How do we grip a surface where greasy side chains lie among charges of both signs and stretches of exposed backbone? That is the problem posed by this site on a carboxymuconolactone decarboxylase-like domain-containing protein.

Here is the target: MNKDTPADLTKEARAYLNKIEQTRGYTLDMHRIMAAADFEWLTEYNKFIEATYTGQRNLDRKTKELLQVVVETALRADVEQIQEHIRLAIHEGATPTEVLEAMETVIAPMGALAFRRGLQAWATEMGIDT

And here is our starting minibinder: SRDNEKKPFGGLTWAEIRRADRIELRQIIRRLQRAIAALQAAGPTPENIREIELARTAIRDLRRLVRALS

Predicted structure:
């Protein structure tokens, strides 16, 4: 069993979580929890997420990951969740400075306090201890 | 007078909003400056040098924004 997978998952749910990680490069706590609690819901939810992010569409994956960094910064998401999308944006070709500039767009509508958490996630991901 | 600017959110004037944003950005800049000092004290490894360069770039960007909010 994958050490990040709850011990009470069915074999089908475990295989599905592994597929998600292979396809998207990560899994969230929500994926692992819902795989145990309501697997059918998770599969439907994930179809929507994959259609949005991994399908061949007009907007590229780099831009979508930068948009996720911005949205989650504005929402004051957990630092680790913001870091996940920073990491994915960089993997898709964004520079650290492009990620920073994307997060700065949060300041006008939401104020610099909202930006502060995104900056913390950025600094942590870059290895800068603030 | 700019002192009489409309209060767009939470009863703050535009001047008060800009001031609050400048305060937050300056705090972030100070934290980055302290991170640079710590990296310099840790020695000039390639990783530390790269991190210092990124922090300096972030500070330059943030200082530009502070000036724009003045």
């Amino acid at each position: 069993m994958n050490k990040d997978t709850p011990a009470d998952l069915t074999k089908e749910a475990r295989a599905y979580l592994n597929k998600i990680e292979q396809t998207r490069g990560y899994t969230l706590d929500m994926h692992r929890i819902m795989a145990a609690a309501d697997f059918e819901w998770l599969t439907e939810y994930n179809k929507f997420i994959e259609a949005t992010y991994t399908g061949q569409r007009n907007l590229d994956r780099k831009t979508k990951e930068l948009l996720q960094v911005v949205v989650e910064t504005a929402l004051r998401a957990d630092v680790e969740q913001i870091q996940e999308h920073i990491r994915l944006a960089i993997h898709e070709g964004a520079t650290p400075t492009e990620v920073l500039e994307a997060m700065e767009t949060v300041i006008a509508p939401m104020g610099a306090l909202a930006f502060r958490r995104g900056l913390q996630a950025w600094a942590t991901e870059m290895g800068i201890d603030t | 007078s700019r002192d009489n600017e409309k209060k767009p959110f939470g009863g703050l004037t535009w001047a008060e909003i800009r001031r609050a944003d400048r305060i937050e950005l300056r705090q972030i800049i100070r934290r980055l400056q302290r991170a640079i000092a710590a990296l310099q004290a840790a020695g000039p490894t390639p990783e530390n040098i790269r991190e210092i360069e990124l922090a300096r770039t972030a500070i330059r960007d943030l200082r530009r924004l502070v000036r724009a909010l003045s």

The binder has 70 residues, so every higher number below belongs to the target. All structures are modelled, and every verdict on binding is a prediction drawn from them, not a measurement. We compare each mutant with the best design so far, called the template.

## Mutant 1: E51K

E51, on the binder's second helix, rests against target residues G127 and I128. Lysine here is expected to enhance affinity. It keeps those contacts and adds a hydrogen bond to the G127 backbone, the likely source of the gain. E51K enters the template.

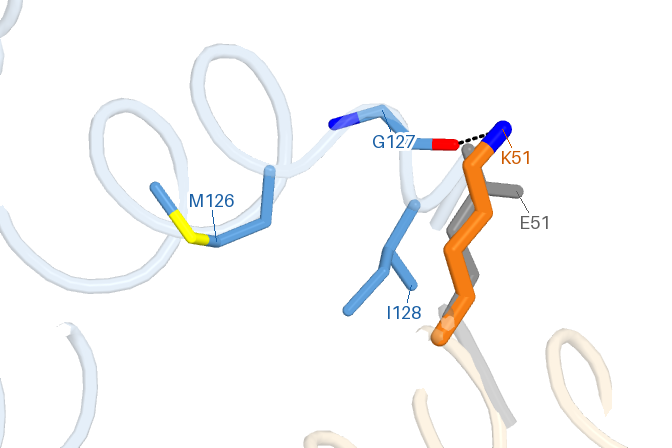
E51K beside M126, G127 and I128, with the old side chain gray, the new one orange and target residues blue. Only one of the repeated predictions is pictured each time, with dashes for its possible hydrogen bonds; the text goes by what most predictions agree on, which may be fewer bonds.

## Mutant 2: I28V/K51L

I28, on the first helix, touches F115, R116 and L119, while K51 holds its backbone bond. The pair scores below the template. Valine falls short of F115 and leucine cannot bond to G127; either loss could be responsible.

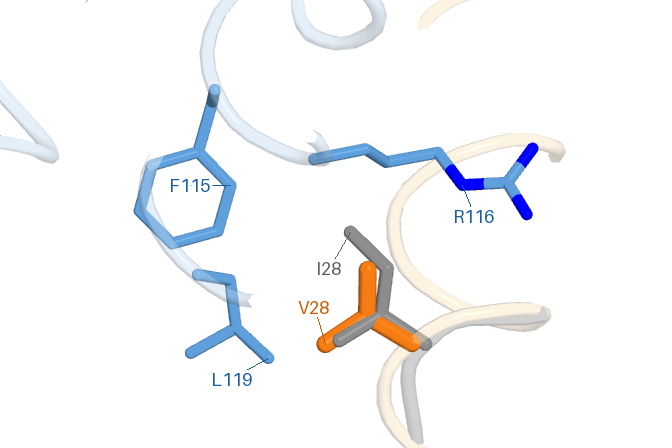
I28V with the target's F115, R116 and L119.

## Mutant 3: A35Y/L54W

A35, on the first helix, grazes I128 and D129, and L54, on the second, meets P96 and M126. Predicted binding is sharply reduced. No reliable bound arrangement emerges, so crowding by the larger rings is only a guess.

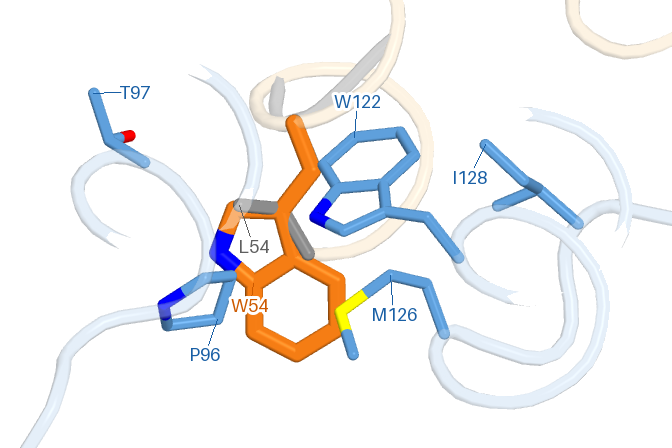
L54W near the target's P96, W122 and M126.

## Mutant 4: D61H/L65I

On the second helix, D61 sits near the acidic E101 and E104, and L65 leans on E104. The calculation favors this mutant, and both mutations carry forward.

H61 nestles against L100, E101 and E104 and hydrogen-bonds to E104, while I65 touches E104 and I107. Trading charge repulsion for a hydrogen bond plausibly helps, although neither mutation is tested alone.

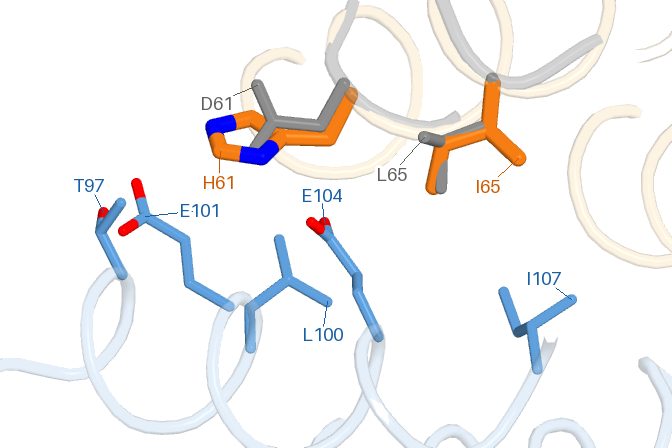
D61H/L65I facing the target's L100, E101, E104 and I107.

## Mutant 5: E24Q/A58I

E24, on the first helix, lies against A112 and L113 and forms a salt bridge with R116. A58, on the second, contacts W122. The predicted effect is strongly negative. The model cannot place the binder with confidence, leaving the roles of lost charge and added bulk unresolved.

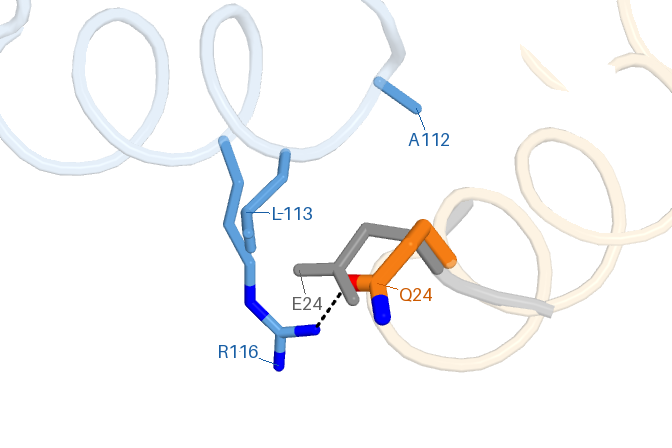
E24Q with the target's A112, L113 and R116.

## Mutant 6: R50A

R50, on the second helix, only brushes M126. With alanine, predicted binding is essentially unchanged, and the template stays. A50 makes no lasting contact, suggesting that the arginine contributes little.

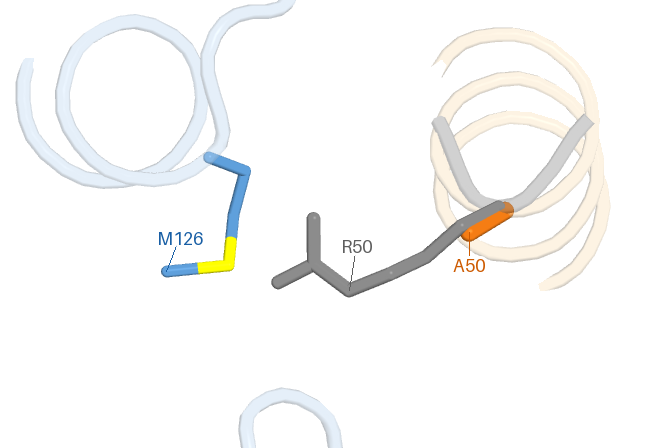
R50A beside the target's M126.

## Mutant 7: G10T/I17Q

Neither G10, in a binder loop, nor I17, on the first helix, steadily touches the target. This mutant scores above the template and replaces it.

T10 now meets M110, and Q17 skims G111. Their neighbours join in: F9 settles on M110, and K7 hydrogen-bonds to the A108 backbone. Together, the mutations may seat the binder's loop against the target's.

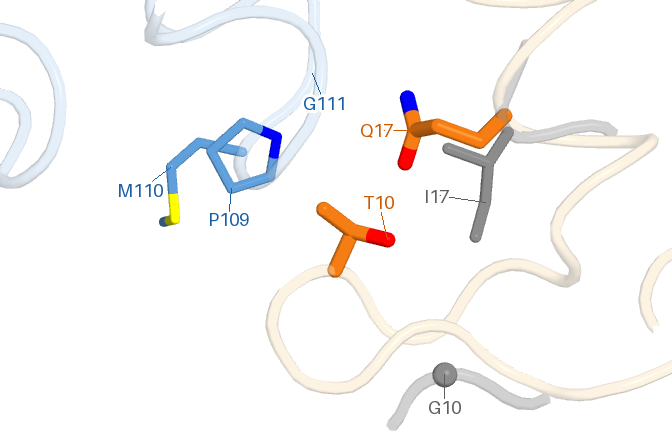
G10T/I17Q near the target's P109, M110 and G111, with the old binder laid onto the new pose.

## Mutant 8: E24V/A58L

We return to E24, paired with R116, and A58, against W122. These mutations are expected to reduce affinity greatly. Valine keeps A112 and L113 but loses R116, while leucine reaches L100 and L119 as well as W122. Those extra contacts may reflect crowding, though the two effects cannot be separated.

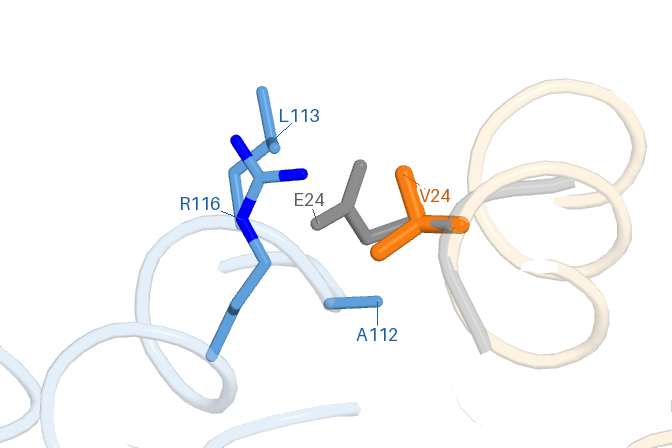
E24V with the target's A112, L113 and R116.

## Mutant 9: Q17M/L54I

Q17 lightly touches G111, and L54 sits on P96 and M126. Predicted binding is reduced. I54 adds W122 and I128, but M17 finds no stable partner, F9 and T10 leave M110, and H61 stops packing against E104. The losses apparently outweigh the gains.

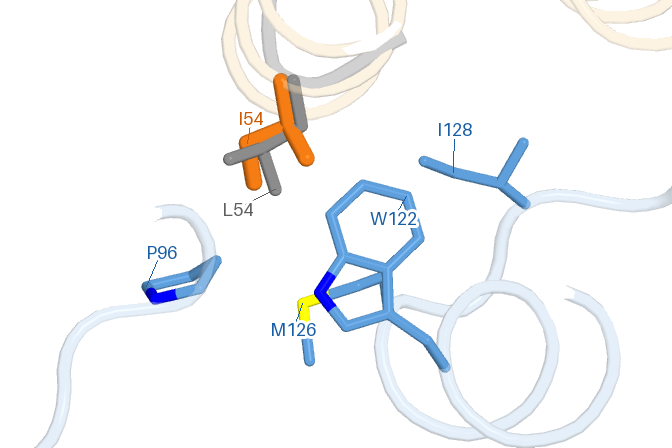
L54I among the target's P96, W122, M126 and I128.

## Mutant 10: L25R

L25, on the first helix, covers A112 and F115. Arginine is heavily disfavored by the calculation. It loses F115 and scarcely reaches A112. Because this is a single mutation, we can reasonably infer that the nonpolar patch suits a hydrophobic partner far better than a charged one.

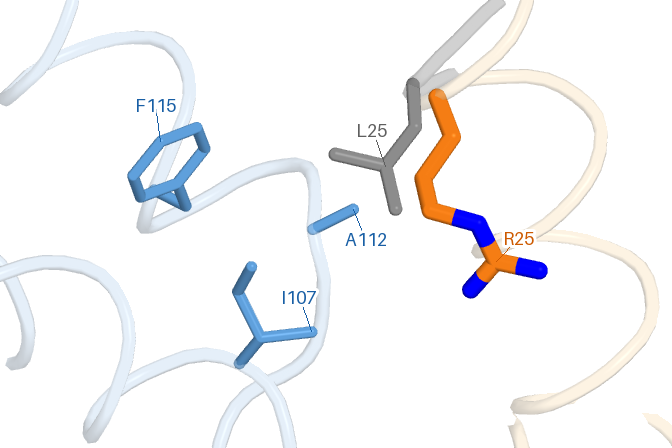
L25R near the target's I107, A112 and F115.

## Mutant 11: E24I

Now E24 changes alone, starting from its contacts with A112, L113 and R116. The mutant scores about level with the template, which we keep. Isoleucine touches the same residues without a salt bridge, so packing can apparently stand in for charge. That casts suspicion on the larger residues at position 58 in the earlier pairs.

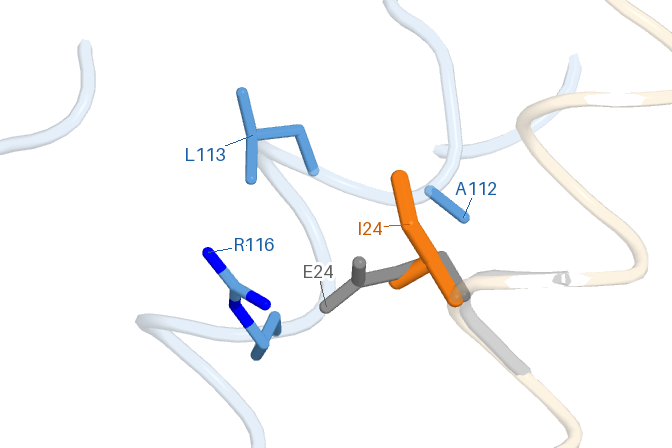
E24I with the target's A112, L113 and R116.

## Mutant 12: K7N

K7, in the binder's loop, bonds to the A108 backbone. The predicted effect is neutral, and lysine stays. Asparagine bonds to the P109 backbone instead, and F9 also gains contact with P109, seemingly an even trade.

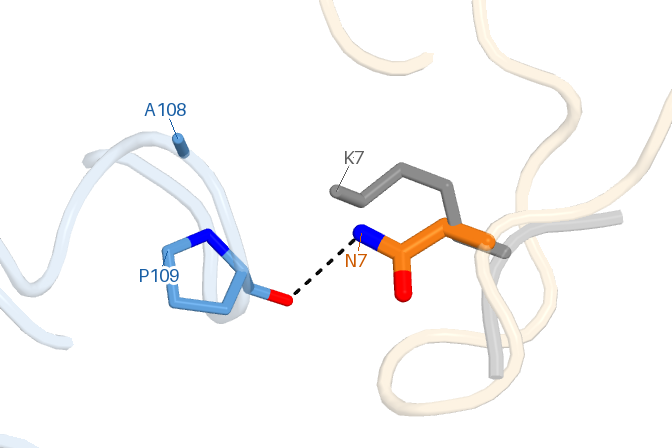
K7N beside the target's A108 and P109.

## Mutant 13: A35T/H61Q

A35 lies at the fringe of I128, D129 and T130, while H61 engages L100, E101 and E104. The calculation disfavors the pair. T35 hydrogen-bonds to the D129 backbone and Q61 to E101, but these bonds may not repay the loss of histidine's packing and its bond to E104.

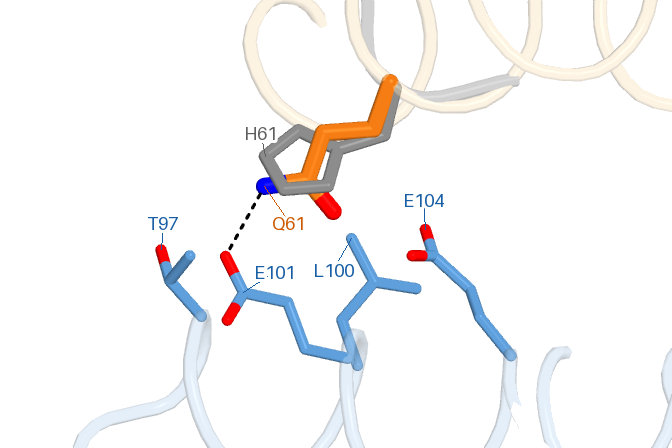
H61Q facing the target's L100, E101 and E104.

## Mutant 14: Q17L/I65K

In the template, Q17 grazes G111 and I65 rests on E104. Here the predicted effect is negative. K65 still touches E104, but L17 has no steady contact, and K7, F9 and T10 lose their hold. As with methionine, a nonpolar residue at position 17 accompanies a loosened loop, hinting that glutamine supports it.

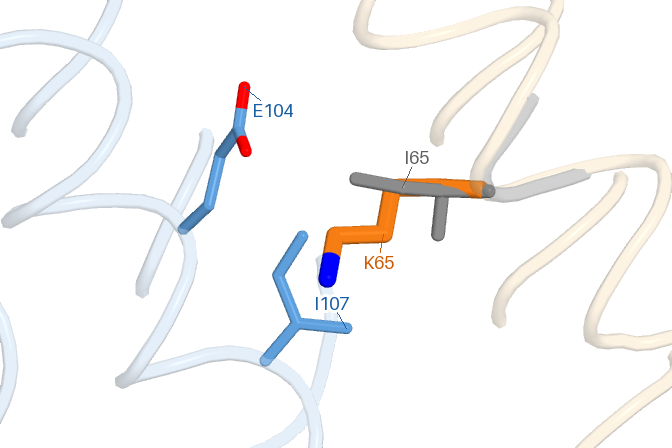
I65K with the target's E104 and I107.

## Mutant 15: K7N/R56E

K7 bonds to A108, whereas R56, on the second helix, has no regular partner on the target. Predicted binding hardly moves, so neither mutation is kept. N7 and F9 again engage P109. E56 stays clear of the target, which probably explains why the charge reversal is tolerated.

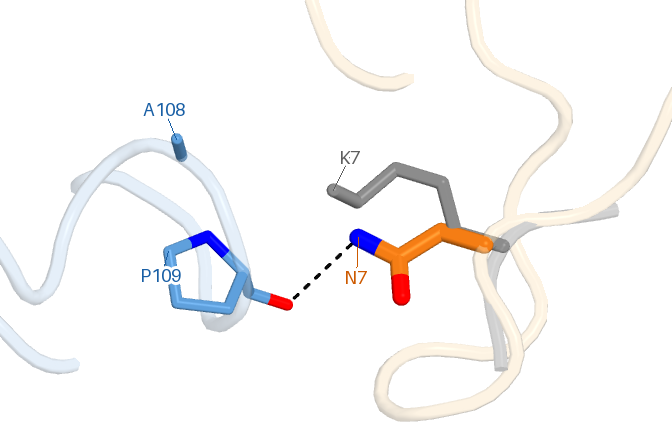
K7N next to the target's A108 and P109.

## Mutant 16: D21P/L54M

D21, on the first helix, contacts G111 and hydrogen-bonds to the A112 backbone; L54 spans P96 and M126. This mutant scores far below the template.

Proline loses the bond and methionine retains only P96. The K7 bond goes too, along with the packing of F9 on M110 and E24 on R116. Proline may distort the helix, though L54M could share the blame.

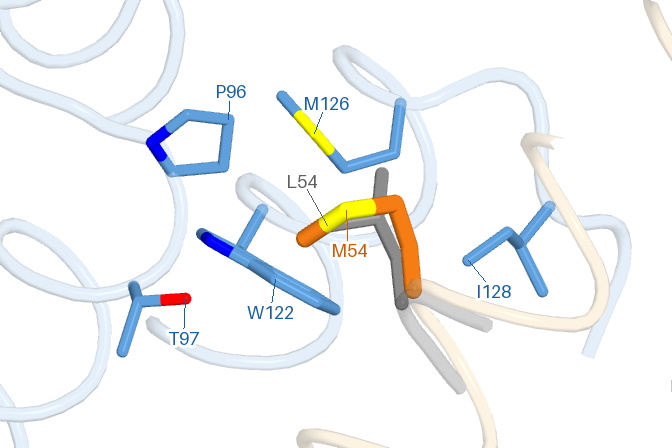
L54M near the target's P96, W122 and M126.

## Mutant 17: E24D/A35L

E24 reaches A112, L113 and R116, while A35 barely meets the target's tail. The pair is expected to reduce affinity. L35 now lies against I128 and T130, but D24 keeps only L113. Both L25 and I28 lose F115, and I28 also loses L119, suggesting that the first helix sits less snugly.

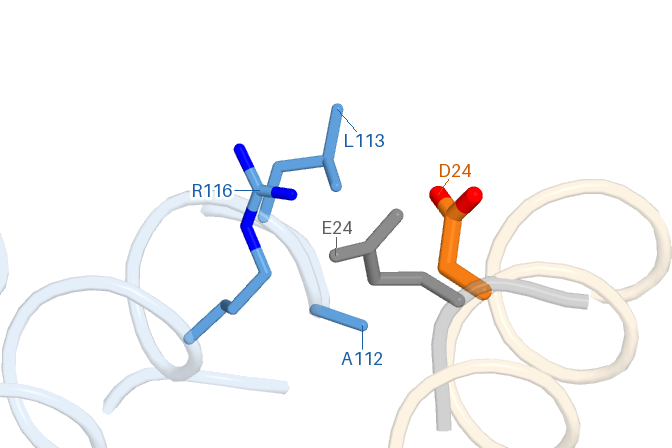
E24D with the target's A112, L113 and R116.

## Mutant 18: I65T

I65 leans on E104. Threonine leaves predicted binding about the same and is not adopted. It merely brushes I107, while F9 picks up P109, so packing at position 65 seems dispensable.

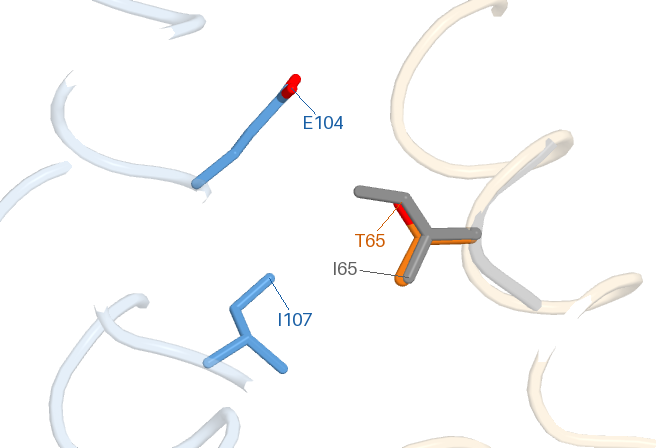
I65T beside the target's E104 and I107.

## Mutant 19: R31H

R31, on the first helix, sits close to another positive charge, R116. The calculation shows no clear preference, and the template stands. H31 touches and hydrogen-bonds to D129, and A55 gains I128, but K51 loses its G127 bond and I128 contact. These changes may simply cancel.

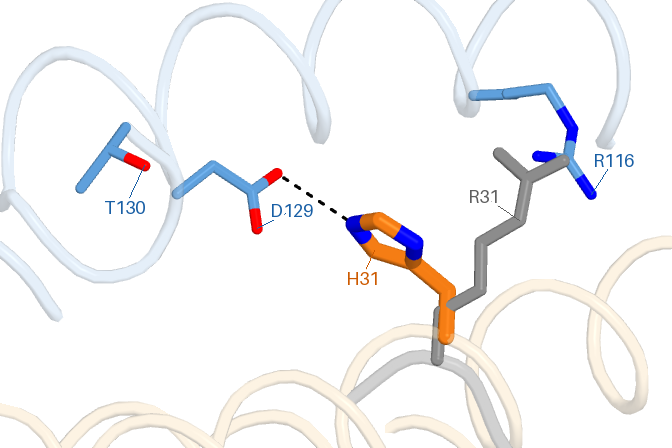
R31H with the target's R116, D129 and T130.

## What the target wants

The best design overall carries G10T/I17Q/E51K/D61H/L65I, and its predicted binding is greatly improved over the start.

Its sequence is: SRDNEKKPFTGLTWAEQRRADRIELRQIIRRLQRAIAALQAAGPTPENIRKIELARTAIRHLRRIVRALS

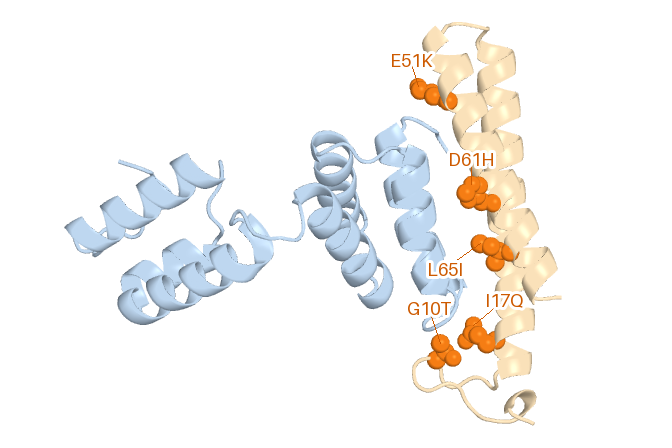
The final complex, with the target pale blue, the binder pale orange and side chains that differ from the start as orange spheres.

The predictions favor a hydrophobic centre, with binder residues L25, I28 and L62 around the target's F115, A58 against W122, and L54 on P96 and M126. Position 24 accepts glutamate or isoleucine, both of which reach R116.

Around that centre, they favor polar side chains that bond to the target's backbone: D21, K51, and lysine or asparagine at position 7. Histidine at 61 appears to suit the acidic E101 and E104, and T10 with Q17 brings the binder's loop onto M110. Positions 31, 50, 56 and 65 show some freedom.

The clearest thing to avoid is arginine at position 25. Proline at 21, bulk at 58, shorter side chains at 24 or 28, nonpolar residues at 17, and replacements for A35 or L54 also look unfavorable, although that evidence comes from paired mutations.